# Side-chain swaps in a minibinder against an iron-sulfur cluster assembly accessory protein

The target was an iron-sulfur cluster assembly accessory protein from Planctomycetota.

Target sequence: MSETTQAQSETQTTGEKKPSFRDRAKPATESFGVRLSEKAAEQIKAILERDNYPDTMYLFVGVKGGGCSGLQYVLDLRDEAHAPVADTDEVFESQGIHIVCDLKSYVVGNLTGTLIDYQDGGLMGSGFVFKNPNAKHACGCGSSYSA

Starting binder sequence: SDDDDDDDIFDLIVDLAIEFVAEAIKEAKEKGPENILDILKIDDDDNVVIKGNPELNERFIKIVKERFTEEQREKFKRILKELVKNLRERFRNR

Backbone model:
């Protein structure tokens, strides 16, 4: 009874603990990192709870080529168990959510200061929108831009 | 032409800078987590170097000198310094 509990605890503490990428998260602000509006954060938390996502989930933000303006935002929920966070990735915290952005997306996309908001039921429908202060052009849908 | 594709050249500069940062992180992990602040130095020519790995430093310096103009090399140095600053703050503020 007691010996099994202590042995498991010592084993987990001594050999199984590894650094979490969450330990290096920095708070996001209007001028640093990628941040979430209160609405966006509430929506993401609701998705995580509704679908019983594990504690290993994180929010990935990045860019890829394509879309109507040359760069397209990527917003995705990923599981660190299957999509490990690289040491070069930037990690931010906003509204209690850990946001991971690959370093290339952050620099090439000029993503610092970006606000991810959520728009309830407009003419374009409900969805996440990106407000990047550094974007030269933004598509009307809010998911593409030129940097 | 290279002059018409500033975004493509910028992309290559960023890729090389990120590769250098990845190598620096690898060295720090092998030598201990506190060593990233001591491993990365700025030399007399304003280059970021990994202390104790002259072969790697020489490789990166050679690539930069052979592949980039003086202006592009200055962009590389600035990007790399900013990435290293963020890396140092990560270890200092933990």
């Amino acid at each position: 009874m007691s010996e099994t509990t202590q042995a498991q605890s010592e084993t987990q503490t001594t050999g199984e603990k590894k650094p979490s990428f969450r330990d290096r998260a920095k708070p996001a602000t209007e001028s640093f990192g990628v941040r979430l509006s209160e609405k966006a954060a509430e929506q993401i938390k609701a998705i995580l709870e509704r679908d019983n996502y594990p504690d290993t989930m994180y929010l990935f933000v990045g860019v890829k080529g394509g879309g109507c303006s040359g760069l397209q935002y990527v917003l995705d929920l990923r599981d660190e168990a299957h999509a490990p966070v690289a040491d070069t990735d930037e990690v931010f915290e906003s509204q209690g959510i850990h946001i991971v952005c690959d370093l290339k997306s952050y620099v090439v996309g000029n993503l610092t200061g970006t606000l991810i908001d959520y728009q309830d039921g407009g003419l374009m429908g409900s969805g996440f929108v990106f407000k990047n202060p550094n974007a030269k052009h933004a598509c009307g849908c809010g998911s593409s831009y030129s940097a | 032409s290279d002059d018409d594709d500033d975004d493509d050249i910028f992309d290559l500069i960023v890729d090389l800078a990120i590769e250098f940062v990845a190598e620096a992180i690898k060295e720090a992990k092998e030598k201990g987590p506190e060593n990233i602040l001591d491993i990365l130095k700025i030399d007399d020519d304003d280059n970021v170097v990994i202390k104790g790995n002259p072969e790697l430093n020489e490789r990166f310096i050679k690539i930069v000198k052979e592949r980039f103009t003086e202006e592009q090399r200055e962009k590389f140095k600035r990007i790399l310094k900013e990435l290293v600053k963020n890396l140092r703050e990560r270890f200092r503020n933990r």

All structures and effects on binding described here were computed rather than measured, and are at best plausible estimates.

1. The swap D4L, early in the binder's first helix, gave a better predicted binder and became the incumbent. The starting design could not be placed reliably on the target, whereas this variant could. However, L4 made no lasting contact with the target, so the interface did not explain the benefit of trading an acid for a hydrophobic residue.

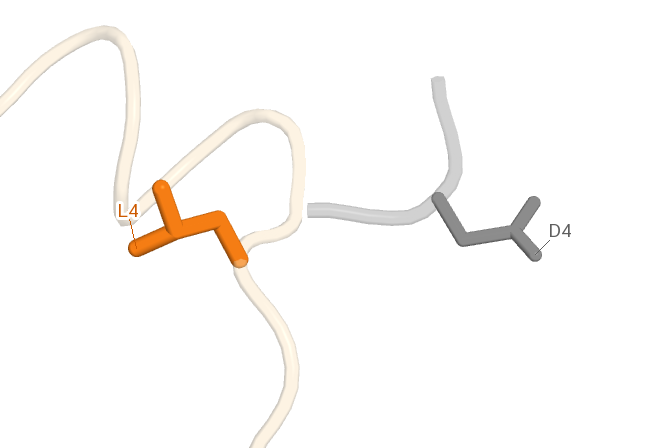
D4L, with the old binder laid onto the new pose, the old side chain gray and the new one orange; target residues, blue in close-ups, are too distant to appear. Dashes in these pictures mark polar contacts in a single prediction; the text counts only contacts that most of the models share.

2. R92E, in the third helix, was expected to hurt and was dropped. Binder R92 had no consistent partner on the target, yet reversing its charge left the binding mode uncertain. No lost contact accounted for this.

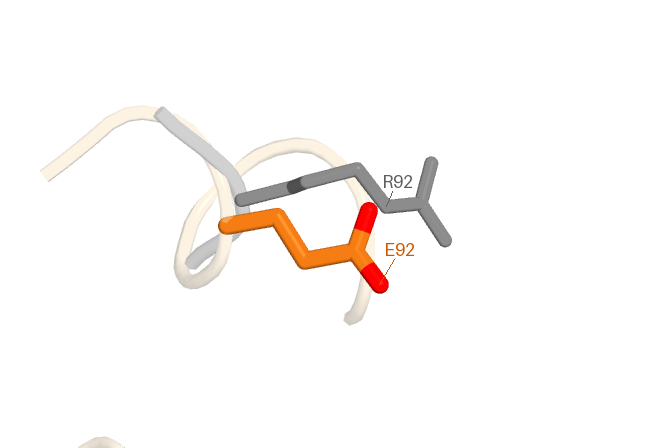
R92E, with the variant laid onto the earlier design's pose and no target residue near enough to draw.

3. N86V, also in the third helix, was predicted to be highly advantageous and was kept. The asparagine had only grazed target E90 and Y106, whereas valine rested against both and against L103. A small hydrophobic side chain probably suited this leucine and tyrosine surface better than a polar amide. Elsewhere, binder R90 gained hydrogen bonds to the backbone of target T88 and D89, while binder V14 lost its packing against target V107.

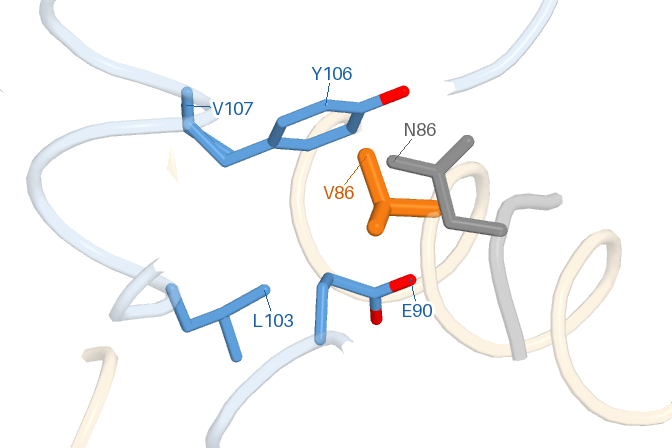
N86V with target E90, L103, Y106 and V107.

4. This step combined V21L and I25T in the first helix, L87F in the third and R94N at the C-terminus. The result was a much poorer predicted binder, and the incumbent stood. Binder I25 had lain against target D87 and T88, V21 had brushed target L103, and R94 had brushed target D23 and R24; binder L87 had no regular partner. The variant had no dependable placement, and this step alone could not assign the blame.

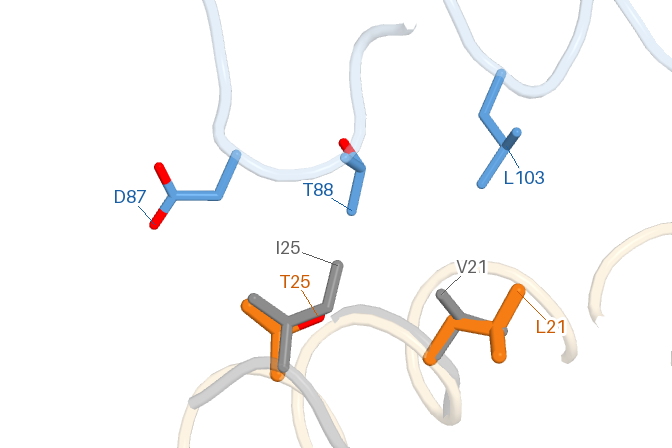
I25T and V21L, with the variant laid onto the earlier design's pose, beside target D87, T88 and L103.

5. Together, I18V and I25L in the first helix and E89D and R90I in the third were predicted to be severely damaging and were discarded. In the incumbent, binder R90 formed a salt bridge with target E90 and hydrogen bonds to the backbone of target D87, T88 and D89, which an isoleucine side chain cannot do. That loss may explain why no clear binding mode remained. The other swaps also altered contacts, however: binder I18 had met target L103 and K104, I25 target D87 and T88, and E89 target F32.

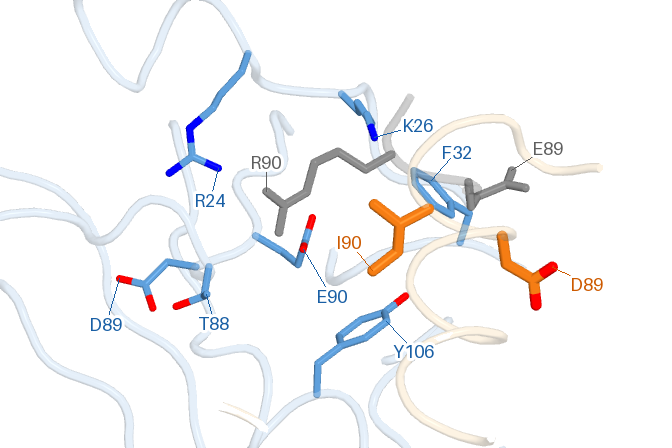
R90I and E89D with target R24, K26, F32, T88, D89, E90 and Y106.

6. V21L alone was expected to hurt greatly and was not retained. Leucine reached target T88 as well as L103, but only skimmed them. Meanwhile, binder V86 lost its packing against target E90, and binder E89 against target F32. The longer side chain on the first helix may have shifted how the third helix sat on the target.

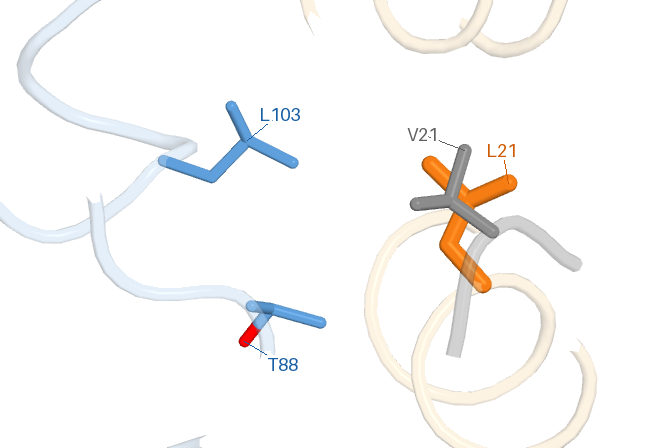
V21L with target T88 and L103.

7. I25A made a far poorer predicted binder, leaving the incumbent in place. Isoleucine had covered target loop residues D87 and T88, and with alanine the binder found no convincing position. A methyl group was presumably too short to reach that loop.

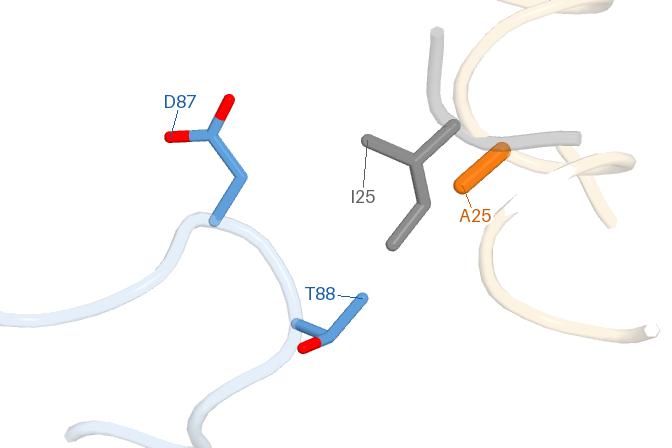
I25A with target D87 and T88.

8. V14A, in the first helix, was predicted to be very damaging and was set aside. Valine had sat against target helix residues K104 and V108, and the variant could not be placed with confidence. Lost packing was a possible cause, although this swap did not establish that the position needed a hydrophobic residue.

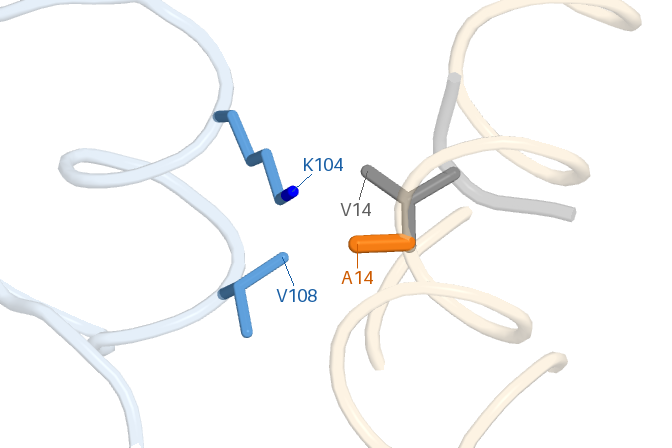
V14A with target K104 and V108.

9. The swap I25V was expected to hurt substantially, and isoleucine stayed. Valine keeps the branching of isoleucine and lacks just one carbon, yet the complex became ill-defined. As with alanine, the side chain may have been too short to engage target D87 and T88.

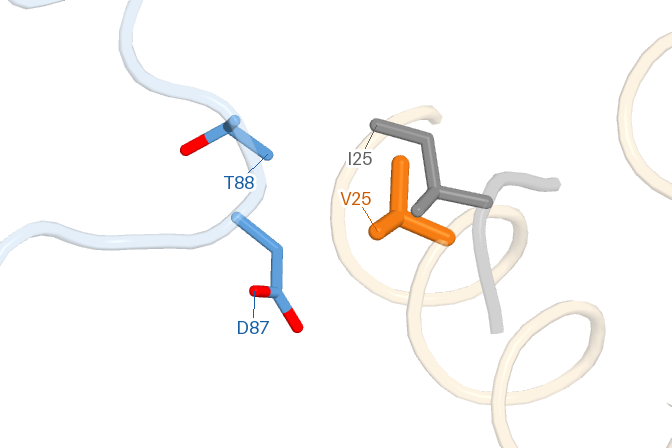
I25V with target D87 and T88.

10. L83M, in the third helix, was expected to help and entered the incumbent. Methionine lay against target L103 and V107, just as leucine had, while binder V21 now settled properly against target L103. The flexible, unbranched chain perhaps let both helices fit more closely around this hydrophobic patch.

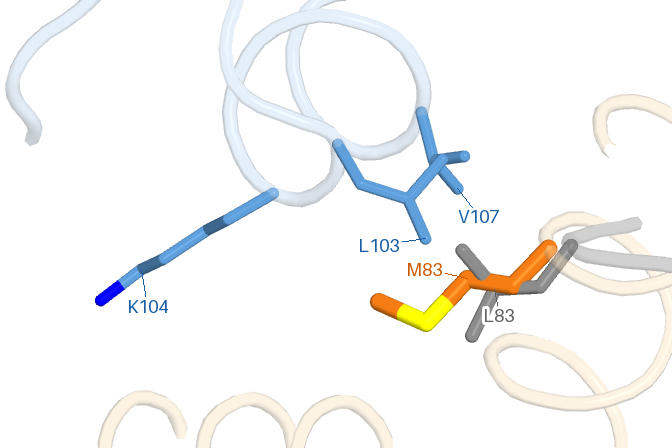
L83M with target L103, K104 and V107.

11. V14S was predicted to be tolerated, with no clear gain, so the incumbent kept valine. Serine maintained the contact with target K104 but gave up V108, suggesting that the latter was dispensable here. The contacts did not explain why serine fared so differently from alanine, which had been tried before M83 was present.

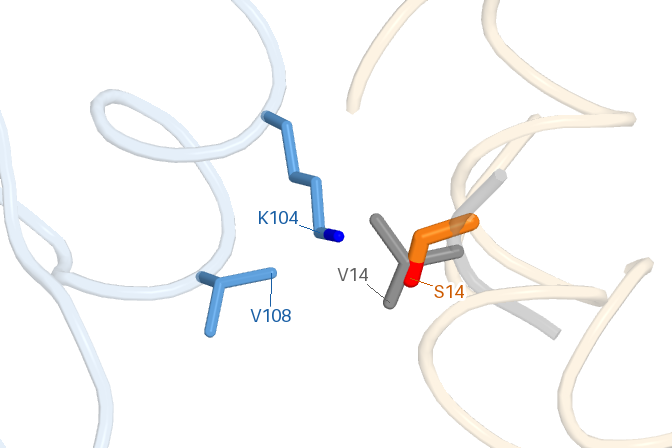
V14S with target K104 and V108.

12. Combining V14S with I18V in the first helix and P33A in a loop produced a better predicted binder, and all three were carried forward. Binder S14 again touched only target K104. Binder V18 kept K104 but exchanged target L103 for T88, and position 33 had no lasting contact before or after. Since V14S alone had been neutral, the gain probably involved one or both of the other swaps.

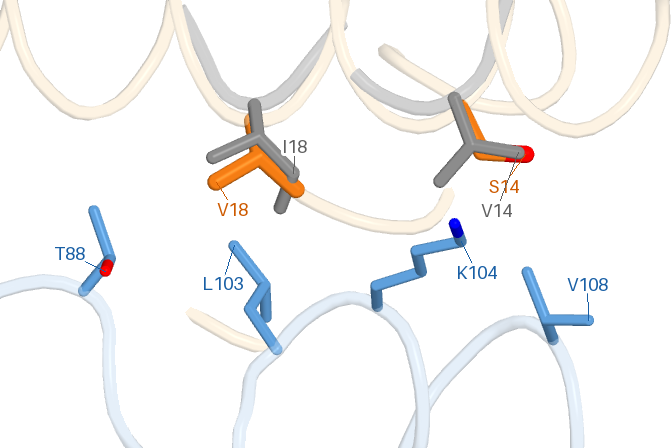
I18V and V14S with target T88, L103, K104 and V108.

13. I25T, with F91L in the third helix and R94L at the C-terminus, was predicted to be strongly damaging and was rejected. Binder T25 only grazed target D87, and both it and V18 lost target T88. Binder position 91 still brushed target K26. New packing of binder L94 against target F32, and of V86 against target V107, did not compensate. Shortening residue 25 was a likely cause given the earlier single swaps, though it was not isolated here.

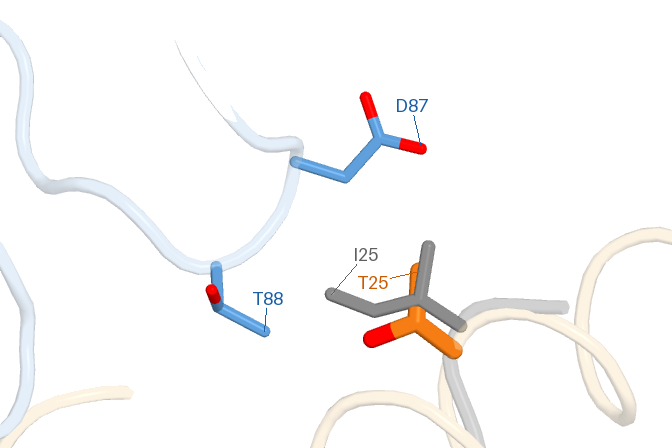
I25T with target D87 and T88.

14. E82K, in the third helix, left predicted binding about the same and was not adopted. Lysine leaned on target V107, which glutamate had scarcely reached. Neither the closer contact nor the reversed charge appeared to matter much.

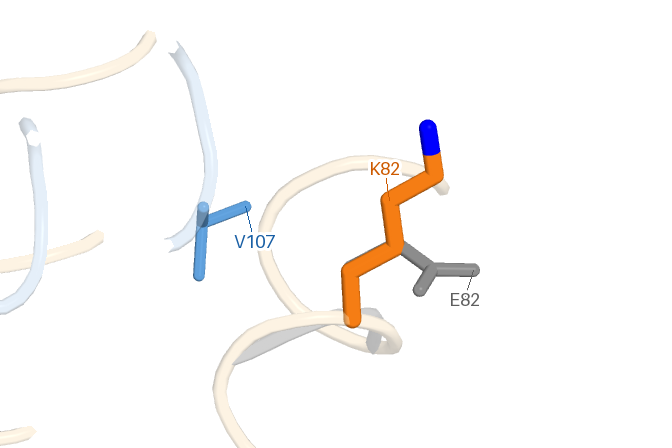
E82K with target V107.

15. F10Y and D11E in the first helix, with E82Q and R90Y in the third, gave a poorer predicted binder that did not replace the incumbent. Binder Y10 preserved the packing against target V108, E11 preserved the salt bridge to target K104, and Q82 drew closer to target V107. Binder Y90 gave up arginine's salt bridge to target E90 and its hydrogen bonds to the D87–D89 backbone. Instead it bonded to the backbone of target R24 and V91 and lay against K26, E90 and F92. Binder N93 picked up target K26 and F32, while binder V86 traded target E90 and L103 for V107. Losing the arginine network plausibly outweighed these additions, but no swap was tested separately.

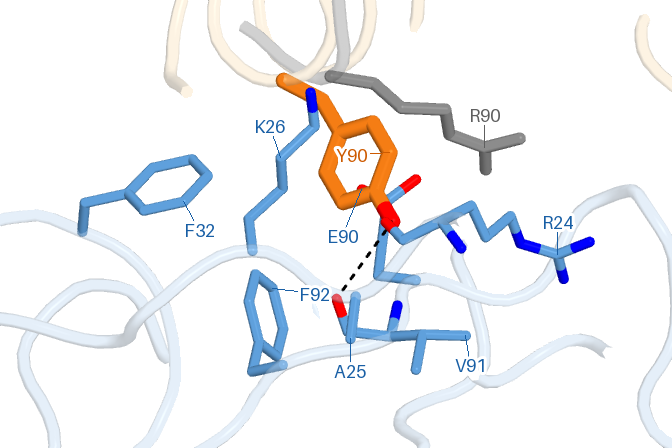
R90Y with target R24, A25, K26, F32, E90, V91 and F92.

16. The loop swap L37E was predicted to be neutral, and the incumbent was unchanged. Neither side chain engaged the target consistently. Binder N93 gained packing against target K26, without evident benefit.

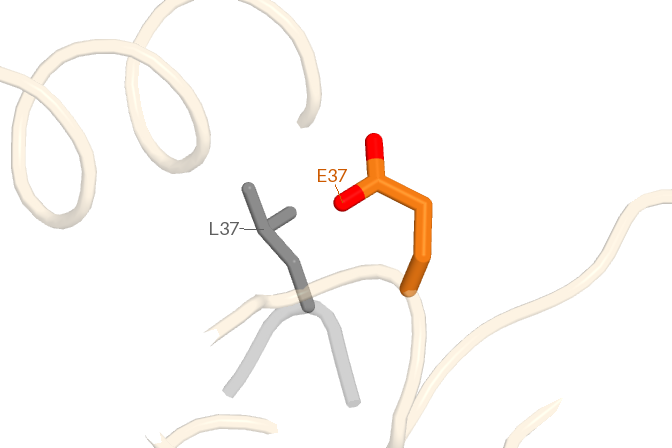
L37E, with no target residue near enough to draw.

17. S14R was expected to hurt badly and was discarded. Serine had rested against target K104, and with arginine no reliable complex emerged. A long, positively charged side chain may have crowded this site and repelled the lysine.

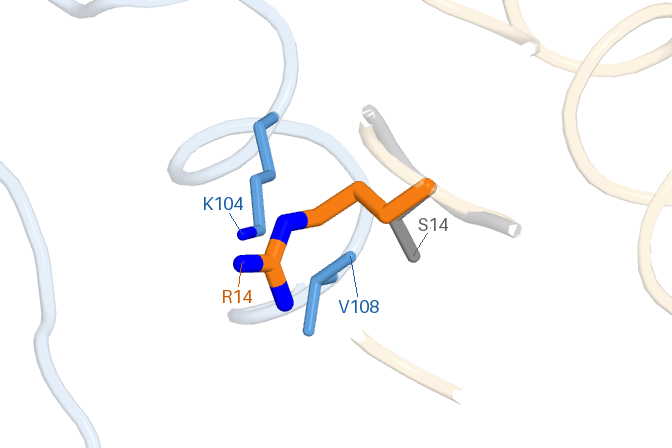
S14R, with the variant laid onto the earlier design's pose, beside target K104 and V108.

18. D8E and I25F in the first helix, V48P in the second strand and R78E in the third helix were jointly predicted to be advantageous and were kept. Only binder position 25 contacted the target steadily, with phenylalanine covering target D87 and T88 as isoleucine had. A benefit from the larger ring would fit the poor showing of smaller residues there, but the other swaps could have contributed indirectly.

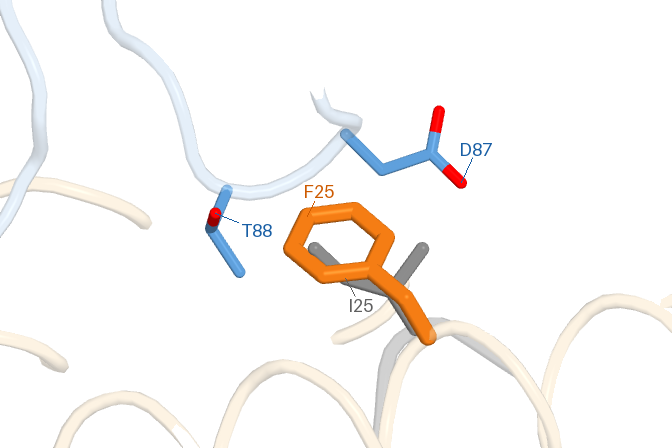
I25F with target D87 and T88.

The design from step 18 was the best overall and a far better predicted binder than the start, with a confidently modelled interface. It carried D4L, D8E, V14S, I18V, I25F, P33A, V48P, R78E, L83M and N86V.

Final binder sequence: SDDLDDDEIFDLISDLAVEFVAEAFKEAKEKGAENILDILKIDDDDNPVIKGNPELNERFIKIVKERFTEEQREKFKEILKEMVKVLRERFRNR

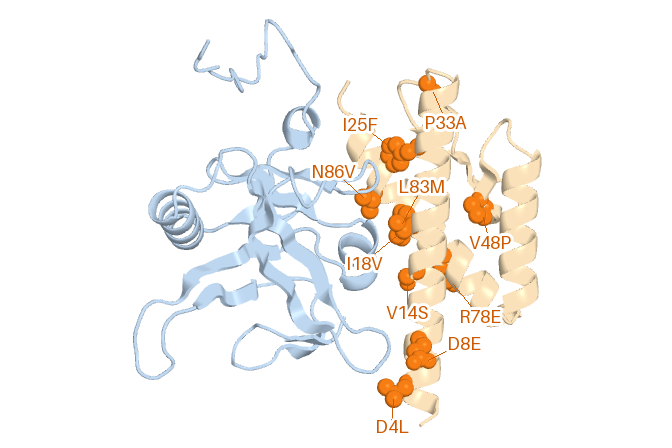
The whole final complex, with the target pale blue, the binder pale orange and side chains that differ from the start as orange spheres.

The predictions favored a binder whose first and third helices covered both the target helix spanning L103–V108 and the target segment D87–E90. On the third helix, they favored methionine at 83 against target L103 and V107, and a small hydrophobic valine at 86 against target E90, L103 and Y106. Arginine at binder position 90 supplied hydrogen bonds to the target backbone and a salt bridge to target E90. Both variants that replaced it fared worse, although each carried other swaps.

On the first helix, the favored pattern was a large hydrophobic residue at 25, isoleucine or phenylalanine, over target D87 and T88, with compact valines at 18 and 21 and serine or valine at 14. Around these, binder D11 and D15 formed salt bridges with target K104, K29 paired with target D87, F10 lay against target V108, and D7 hydrogen-bonded to target S69; none of those positions was varied alone. The predictions disfavored shortening binder residue 25, enlarging 21 to leucine, placing alanine or arginine at 14, and reversing the charge at 92.